A binder for this site on the bacterial Coat F domain protein has to solve a mixed chemical problem. The target's helices and loops present aromatic rings among acidic, basic and neutral polar side chains, so greasy surface must be covered without stranding charges away from water or a partner.

Target sequence: MNLHETAMGQRFFNVQLPALINTLKDIAAALSRPAPSAISFPADPRFLTSLYYGEYEADVFKPDKRLAPFNQAVHQKEKALLPLLSNEASIAFEQYQTAVQCRNSAVLEQAYASGYRTAVQMFAAGLGPQPPVPEHGEDNNG

Starting minibinder, 83 residues: MPDYELKQTMEPVEMAGRKYYPVQLEIRNKEKGKKPTDAQVDAALAEAYRRMRAQNPGIRVATLSAYMDGDIQVIRIMAIDLQ

A model of the two together, with the target as the first chain:
Amino acid sequence: MNLHETAMGQRFFNVQLPALINTLKDIAAALSRPAPSAISFPADPRFLTSLYYGEYEADVFKPDKRLAPFNQAVHQKEKALLPLLSNEASIAFEQYQTAVQCRNSAVLEQAYASGYRTAVQMFAAGLGPQPPVPEHGEDNNG
Amino acid sequence: MPDYELKQTMEPVEMAGRKYYPVQLEIRNKEKGKKPTDAQVDAALAEAYRRMRAQNPGIRVATLSAYMDGDIQVIRIMAIDLQ
């Protein structure tokens, strides 16, 4: 029984195989395209910020149990401190804590952006031209 | 009716030209003497996120920390408005 004469074989030769061939052609074209001579960032200066807060990271909204010892230690120190403060000092301390949290949020966003840029630079360095091989290496003393 | 209690506070703050939302959640098991279960904490978080987005659809979580205060699960969230 010839495969191309069955309904299953007709779908393979008429649909699945052409799709595979087109995918392979796209991959080959992408691999053959010269690397850009320059890397540019998106025009929106908040692109990496939007990426950091993107919807594909929804699960970052949950507590990380690996941080629980640090969070608990901070809480215990806060709980010990607050009764020692006047009402006015407590208000100032809460404002200080809020400012620290805002700063920490900005630092984490910057760390994400820096990590991403470093990873891209390391990947690009791996794709760069290899150093030229000396054509007359025997001219040097070994 | 959920088997946990959720208290949520949120006070916007502007700093360095950005609008931040420090949010505090207090999650308690309705059964006295018990700590909230992981399932109760997850449900309370989902409800808190629904409330935050209902008030500000552009709100996004920047950082989160969680600790226990006795039988209360406290969750502190710093959120930001991306518009």
């Amino acid at each position: 029984m010839n495969l191309h004469e069955t309904a299953m074989g007709q779908r393979f030769f008429n649909v699945q195989l052409p799709a595979l061939i087109n995918t392979l052609k796209d991959i080959a074209a992408a691999l053959s395209r010269p690397a850009p001579s320059a890397i540019s960032f998106p025009a929106d200066p908040r692109f990496l910020t939007s990426l950091y807060y993107g919807e594909y990271e929804a699960d970052v909204f949950k507590p990380d149990k690996r941080l629980a010892p640090f969070n608990q230690a901070v809480h215990q120190k806060e709980k010990a401190l607050l009764p020692l403060l006047s009402n006015e000092a407590s208000i100032a301390f809460e404002q200080y804590q809020t400012a620290v949290q805002c700063r920490n949020s900005a630092v984490l966003e910057q760390a994400y952006a820096s990590g991403y840029r470093t990873a891209v630079q390391m990947f690009a360095a791996g794709l760069g031209p290899q150093p030229p091989v000396p054509e007359h290496g025997e001219d040097n003393n070994g | 009716m959920p088997d946990y209690e959720l208290k949520q506070t949120m006070e916007p703050v502007e700093m360095a030209g950005r609008k931040y939302y420090p949010v505090q959640l207090e999650i308690r098991n309705k059964e006295k003497g018990k700590k909230p279960t992981d399932a109760q904490v997850d449900a309370a978080l989902a409800e808190a996120y629904r409330r935050m987005r209902a008030q500000n659809p552009g709100i996004r979580v920047a950082t989160l920390s969680a600790y226990m205060d006795g039988d209360i699960q406290v969750i502190r969230i710093m959120a930001i408005d991306l518009q």

All structures and outcomes here are computed predictions, unverified by measurement. Each trial alters the running best, and when changes come together, their individual roles can only be inferred.

## Trial 1: Y20 and D69

Problem: Binder Y20, in strand 3, rests on target C102, while D69, in strand 4, touches target H75 and forms a salt bridge with K79. Are Y20→I and D69→S predicted to favour binding or disfavour it?

Solution: They disfavour it, and the starting design stays. I20 only grazes target T98 and C102, and S69 brushes H75 without the salt bridge. Looser packing and the lost charge pair are plausible causes.

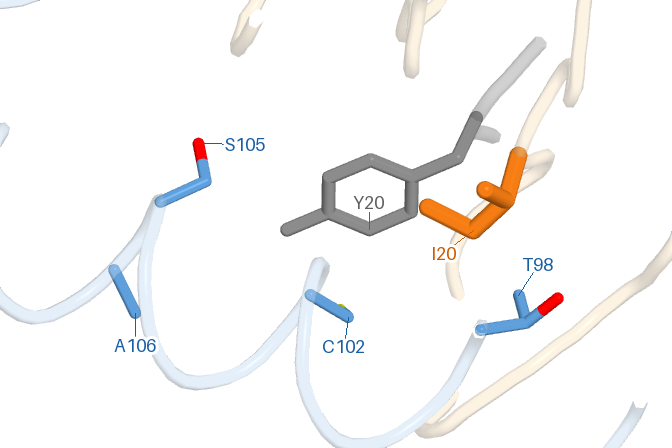
Y20→I near target T98 and C102, with the old side chain gray, the new one orange and target residues blue. These views use one predicted model apiece and draw its polar contacts as dashes; the text counts only contacts that most of the models share.

## Trial 2: V61 and A62

Problem: In binder strand 4, V61 touches target F61, while A62 touches target Y53 and makes a backbone hydrogen bond to Y52. With V61→P and A62→K, is the binder expected to hold on as well as before?

Solution: Yes, and even better, so both changes are carried forward. P61 keeps target F61, and binder K62 lies against Y52 and Y53, hydrogen-bonding to the Y52 backbone. Binder L45 and T63 also gain contacts around target F61. Lysine's long carbon chain probably suits the rings, and proline may steady the local backbone.

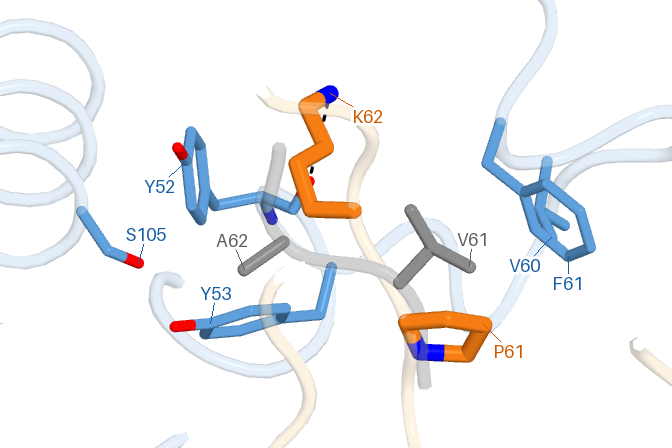
V61→P and A62→K beside target Y52, Y53 and F61.

## Trial 3: T63 and R76

Problem: Binder T63, in strand 4, touches target F61 and P63 and hydrogen-bonds to the F61 backbone. R76, in strand 5, pairs with target E78. Are T63→F and R76→Y tolerated without loss of predicted affinity?

Solution: No, modelled affinity falls, and neither is kept. F63 touches only target P63, and Y76 meets Q101. The new rings apparently cannot repay the lost hydrogen bond and salt bridge.

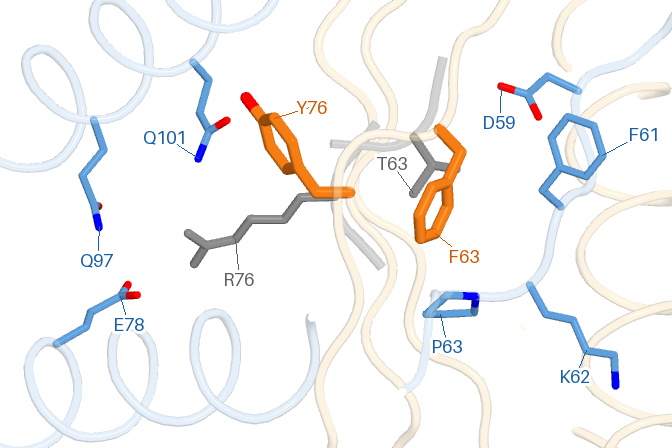
T63→F and R76→Y with target F61, P63, E78 and Q101.

## Trial 4: M15 and P61

Problem: Binder M15, in strand 2, covers target A99 and C102, and P61 sits against target F61. Are M15→I and P61→D expected to enhance affinity or reduce it?

Solution: They are expected to reduce it and are dropped. I15 keeps methionine's partners, while D61 leaves target F61 and forms a backbone-to-backbone hydrogen bond with Y53. Binder Y49 and T63 lose interactions with F61 too, suggesting that this patch prefers a nonpolar neighbour.

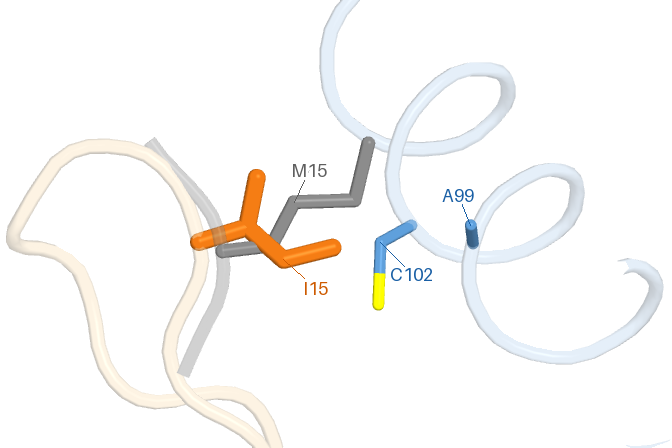
M15→I beside target A99 and C102.

## Trial 5: Y20 and A79

Problem: Binder Y20 contacts target C102, and A79, in strand 5, skims target Y53. Would a variant with Y20→A and A79→V be preferred over the running best?

Solution: No, the running best is predicted to bind better. A20 still reaches target C102, but V79 has no lasting target contact. Removing the ring may leave the surface less well covered, though the contacts explain little here.

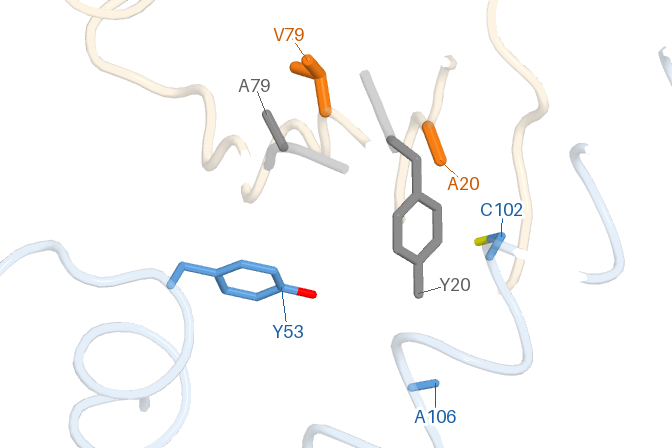
Y20→A and A79→V with target Y53, C102 and A106.

## Trial 6: K62 and L64

Problem: Binder K62 lies along target Y52 and Y53 and bonds to the Y52 backbone, while L64, on the same strand, touches target Q101. What is the computed verdict on K62→E and L64→R?

Solution: Unfavourable: weaker predicted binding, so neither stays. E62 keeps both tyrosines but loses the hydrogen bond, perhaps because glutamate cannot donate one as lysine does. R64 finds no stable partner, which may add to the cost.

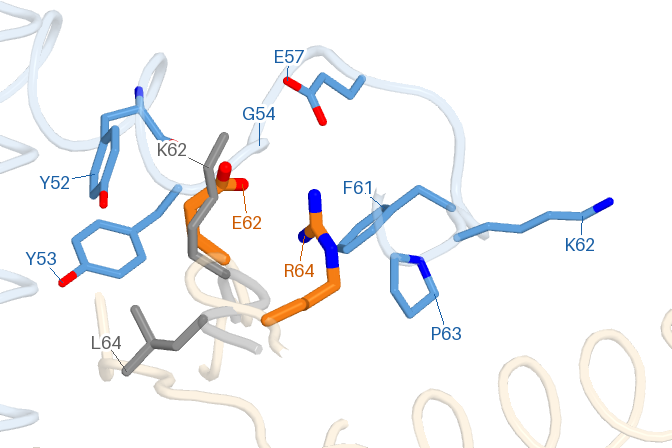
K62→E and L64→R near target Y52, Y53, F61 and P63.

## Trial 7: R18 and L45

Problem: Binder R18, in strand 3, forms a salt bridge with target E109. L45, in helix 1, leans on target F61 and K62. Do R18→D and L45→M favour or disfavour modelled binding?

Solution: They strongly disfavour it and are set aside. D18 pairs with target R46 instead, and M45 keeps only F61. Contacts also shift elsewhere, with binder M15 losing target A99, so the reversed charge may draw the binder into a poorer fit.

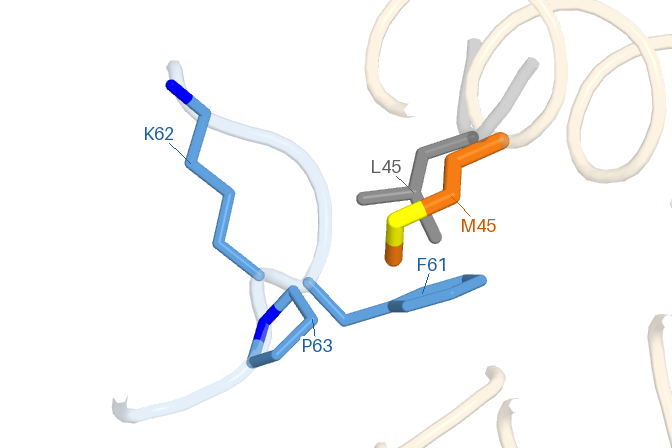
L45→M beside target F61, K62 and P63.

## Trial 8: K62 and A66

Problem: Binder K62 bonds to the backbone of target Y52. A66, in strand 4, touches target P63 and makes a backbone hydrogen bond to N71. With K62→I and A66→Y, does the binder hold on as well as before?

Solution: No, it is predicted to hold on far less well, and the running best stands. I62 touches target Y52, Y53 and F61 without the hydrogen bond. Y66 adds contacts with target D64, K65 and A68, but binder L45, Y49 and P61 all lose target F61. The bulky ring may gain its contacts by displacing more useful ones.

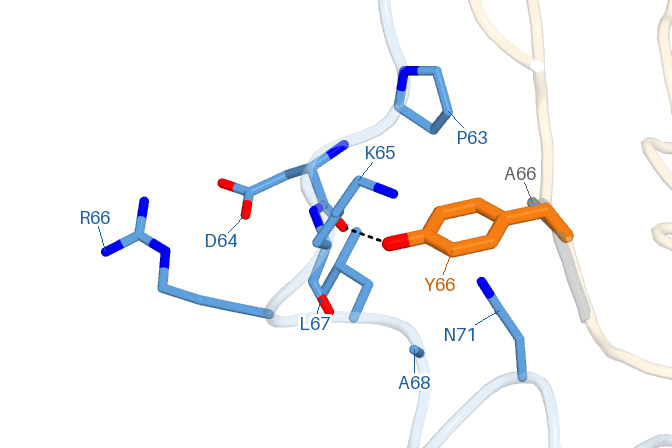
A66→Y among target P63, D64, K65, A68 and N71.

## Trial 9: M68 and I75

Problem: Binder M68, in strand 4, bonds through its backbone to target Q72, and I75, in strand 5, touches target P63. Are M68→L and I75→V tolerated without loss of affinity?

Solution: Yes, predicted affinity is about unchanged, though without a gain they are not adopted. L68 keeps the backbone bond, which needs no particular side chain. The shorter V75 loses target P63, a contact that seems dispensable.

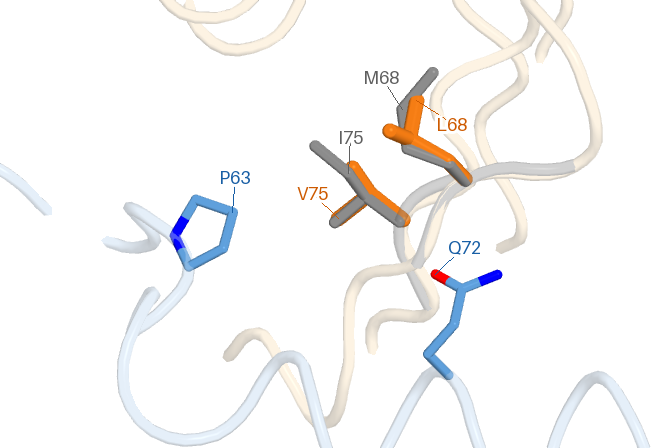
M68→L and I75→V with target P63 and Q72.

## Trial 10: V13 and Y67

Problem: Binder V13, in strand 2, meets target T98, and Y67, in strand 4, spans target N71, Q72 and H75. Should V13→S and Y67→T enhance affinity or reduce it?

Solution: A reduction is expected, so both are discarded. S13 only brushes target T98 and C102, while T67 keeps tyrosine's partners. The smaller side chains probably bury less surface, and binder L45 and Y49 also slip off target F61.

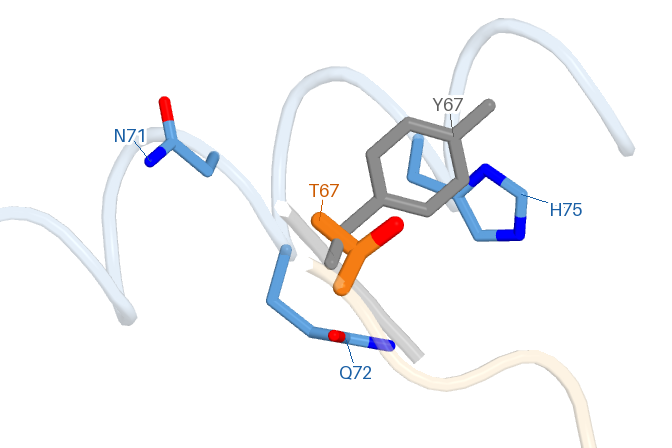
Y67→T beside target N71, Q72 and H75.

## Trial 11: Y49 and K62

Problem: Binder Y49, in helix 1, rests against target F61, and binder K62 engages target Y52 and Y53. Would Y49→I with K62→L be preferred over the running best?

Solution: No, the running best binds far better in the prediction. I49 has no persistent target contact. L62 touches both tyrosines and target S105 but lacks the hydrogen bond, suggesting that nonpolar contact alone does not replace lysine. Losing the ring at 49 may matter as well.

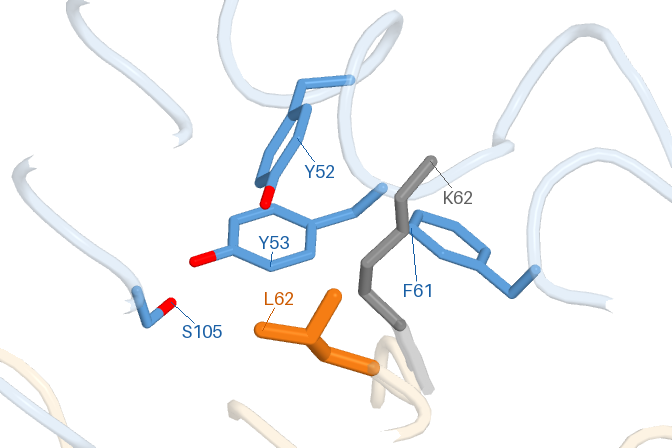
K62→L among target Y52, Y53, F61 and S105.

## Trial 12: T63 and I80

Problem: Binder T63 touches target F61 and P63 and bonds to the F61 backbone. I80, in strand 5, touches target Y53. What is the binding verdict on T63→I and I80→E?

Solution: Favourable: stronger predicted binding, making this the running best. I63 gives up the hydrogen bond but fits against target F61, K62 and P63. E80 keeps target Y53 and adds a hydrogen bond to it. These gains apparently outweigh any repulsion between E80 and the nearby target E109.

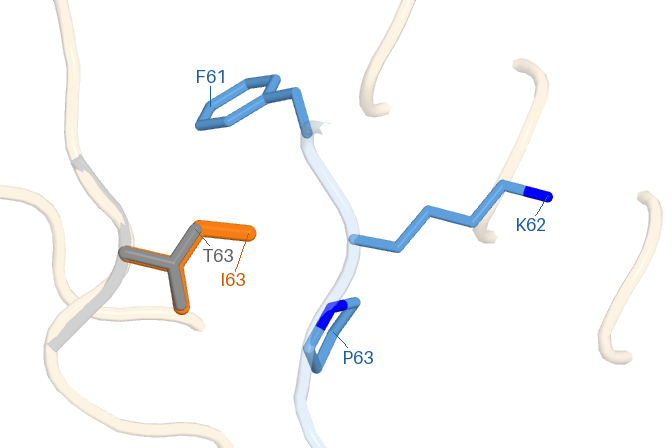
T63→I beside target F61, K62 and P63.

## Trial 13: M15 and E80

Problem: Binder M15 covers target A99 and C102, and E80 bonds to target Y53 near E109. Are M15→G and E80→Q predicted to favour binding or disfavour it?

Solution: They disfavour it heavily and are not kept. G15, lacking a side chain, loses the target, and Q80 touches Y53 without the hydrogen bond. Any relief of charge repulsion seems too small to offset these losses.

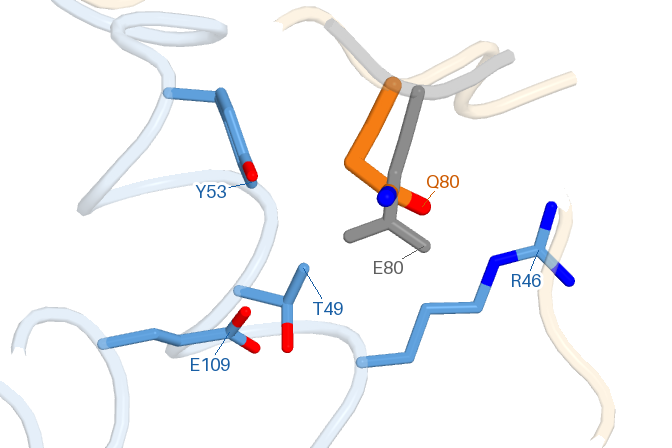
E80→Q with target R46, T49, Y53 and E109.

## Trial 14: R60 and L82

Problem: Binder R60, in strand 4, touches target Y53 and forms a salt bridge with E55. L82, in a loop, meets target S50 and Y53. With R60→H and L82→W, is the grip as good as before?

Solution: No, the modelled grip is much weaker, and both are dropped. H60 keeps target Y53 but trades the salt bridge for a hydrogen bond. W82 additionally reaches target R46 and T49, while binder L45 loses target F61 and P63. A weaker link to E55 and a fit shifted by tryptophan's bulk could both contribute.

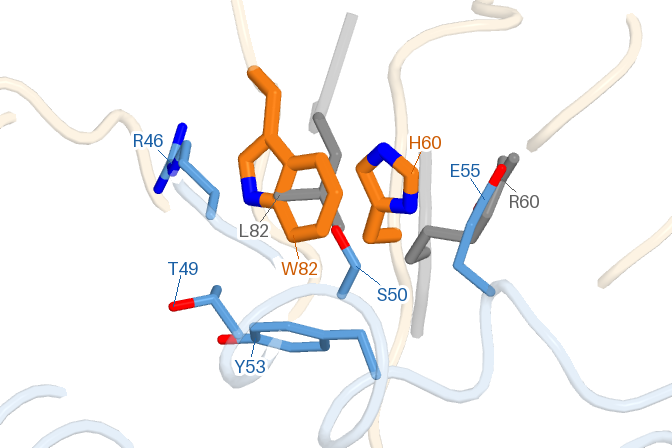
R60→H and L82→W with target R46, T49, S50, Y53 and E55.

## Trial 15: P22 and R76

Problem: Binder P22, in strand 3, lightly contacts target T98 and Q101, and R76 pairs with target E78. Can the binder take P22→L and R76→T without losing affinity?

Solution: No, predicted affinity drops, and the running best remains. L22 is as peripheral as proline, while T76 loses the salt bridge and merely grazes target Q101. As in trial 3, the missing charge pair is a likely cause, though binder Y20 also loses target C102.

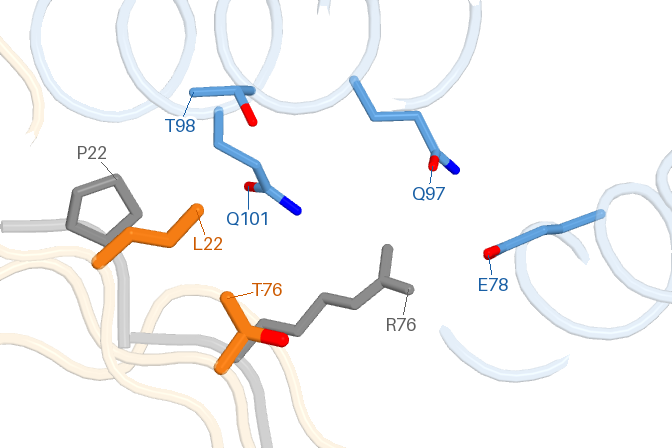
P22→L and R76→T with target E78, Q97, T98 and Q101.

## Trial 16: V13 and K62

Problem: Binder V13 touches target T98, and binder K62 holds target Y52 and Y53. Are V13→W and K62→E expected to enhance affinity or reduce it?

Solution: They are expected to reduce it sharply, so neither stays. W13 spreads over target T98, A99 and C102. E62 leaves the tyrosines to bond with target S105 and touch L108, and binder R60 loses target Y53 and E55. The new contacts probably cannot compensate for disrupting the tyrosine patch.

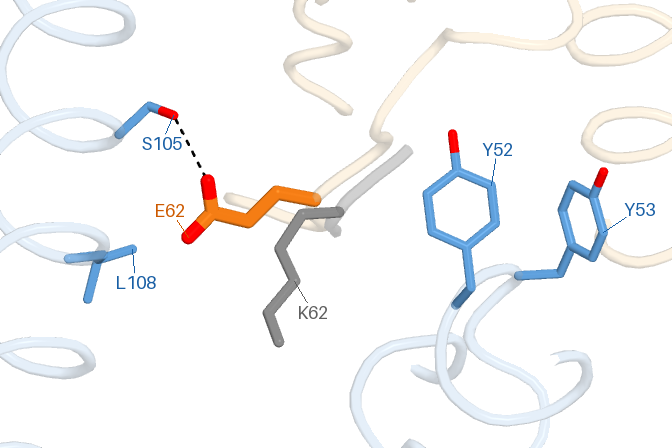
K62→E with target Y52, Y53, S105 and L108.

## Trial 17: Y67 and E80

Problem: Binder Y67 spans target N71, Q72 and H75, and E80 hydrogen-bonds to target Y53. Would Y67→F with E80→L be preferred over the running best?

Solution: No, the running best is computed to bind better. F67 loses target Q72, and L80 touches Y53 without bonding to it. Salt bridges from binder D38 and D42 to target K65 and K62 also disappear. The polar groups removed seem to offer something that greasy replacements do not.

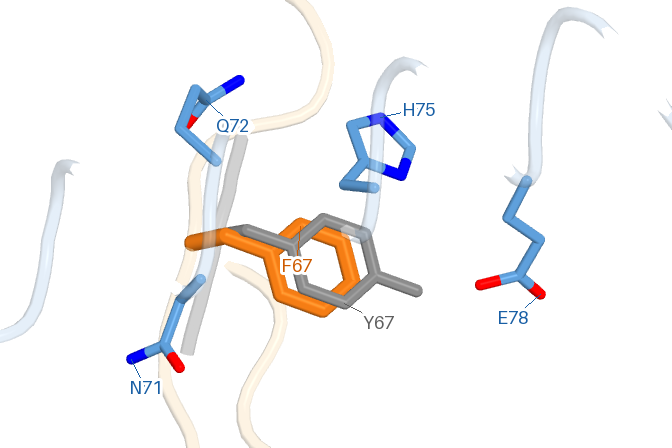
Y67→F beside target N71, Q72, H75 and E78.

## Trial 18: R18 and D38

Problem: Binder R18 pairs with target E109, and D38, in helix 1, with target K65. What is the verdict on R18→K and D38→N?

Solution: Unfavourable: much weaker predicted binding, so both are discarded. K18 preserves its salt bridge, but N38 loses the target. Binder D42 also parts from target K62, and L45 from target F61 and P63, suggesting that the charge at 38 helps anchor helix 1.

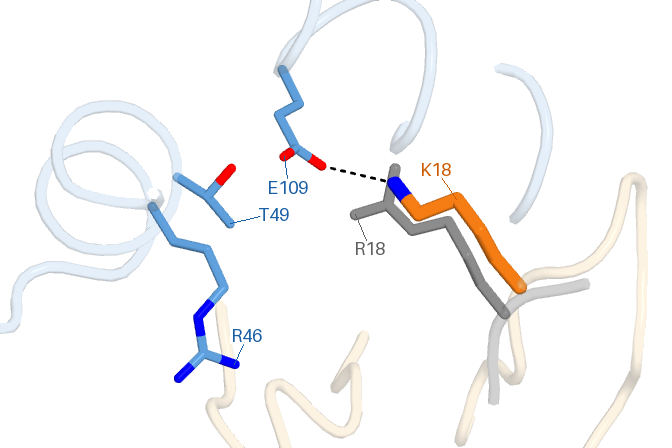
R18→K with target R46, T49 and E109.

## Trial 19: I63 and A66

Problem: Binder I63 fits against target F61, K62 and P63, while A66 touches target P63 and bonds through its backbone to N71. Do I63→Q and A66→D favour or disfavour predicted binding?

Solution: They strongly disfavour it and are not adopted. D66 keeps alanine's contacts, but Q63 leaves the loop, bonding to the backbone of target Q101 and touching N104 and L108. Binder L64 loses target Q101 and S105, so the changes may reseat strand 4 less favourably.

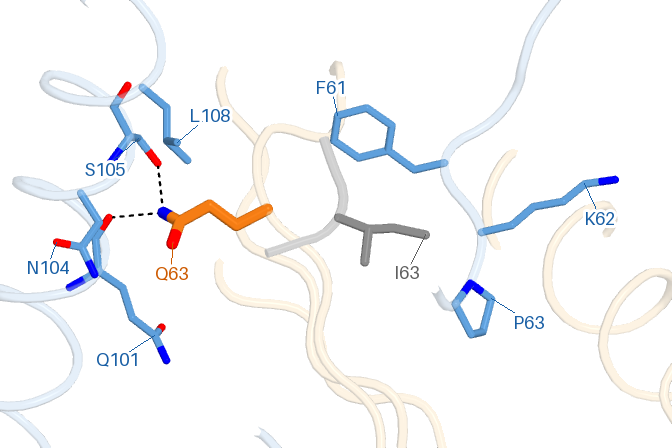
I63→Q with target F61, P63, Q101, N104 and L108.

## What this target wants

The overall best design comes from trial 12. It carries V61→P, A62→K, T63→I and I80→E, and is predicted to bind far better than the start, with a confidently modelled interface.

Final sequence: MPDYELKQTMEPVEMAGRKYYPVQLEIRNKEKGKKPTDAQVDAALAEAYRRMRAQNPGIRPKILSAYMDGDIQVIRIMAEDLQ

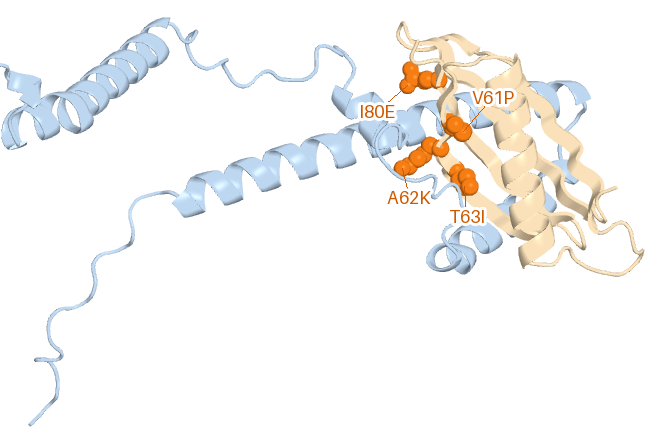
The final complex, with the target pale blue, the binder pale orange and side chains that differ from the start as orange spheres.

The predictions favour an interface built around binder strand 4. Target F61 and P63 want nonpolar cover, supplied by proline at 61 and isoleucine at 63, with L45 and Y49 from helix 1. Target Y52 and Y53 suit side chains that combine packing with hydrogen bonding, here lysine at 62 and glutamate at 80. Along the target's helices, binder V13, M15 and Y20 cover T98, A99 and C102, while binder Y67 spans N71, Q72 and H75.

The predictions also favour keeping complementary charges: binder R18, R60 and R76 opposite target E109, E55 and E78, and binder D38, D42 and D69 opposite target K65, K62 and K79. Binder positions 68 and 75 appear to tolerate conservative swaps.

Since the changes come in pairs, each preference is tentative. On that footing, avoid breaking the salt bridges, trimming the side chains at 13, 15 and 20, placing an acidic or purely greasy residue at 62, or adding large rings at 13, 63, 66 or 82. Extra local contacts often come with weaker predicted binding when the packing around target F61 is disturbed.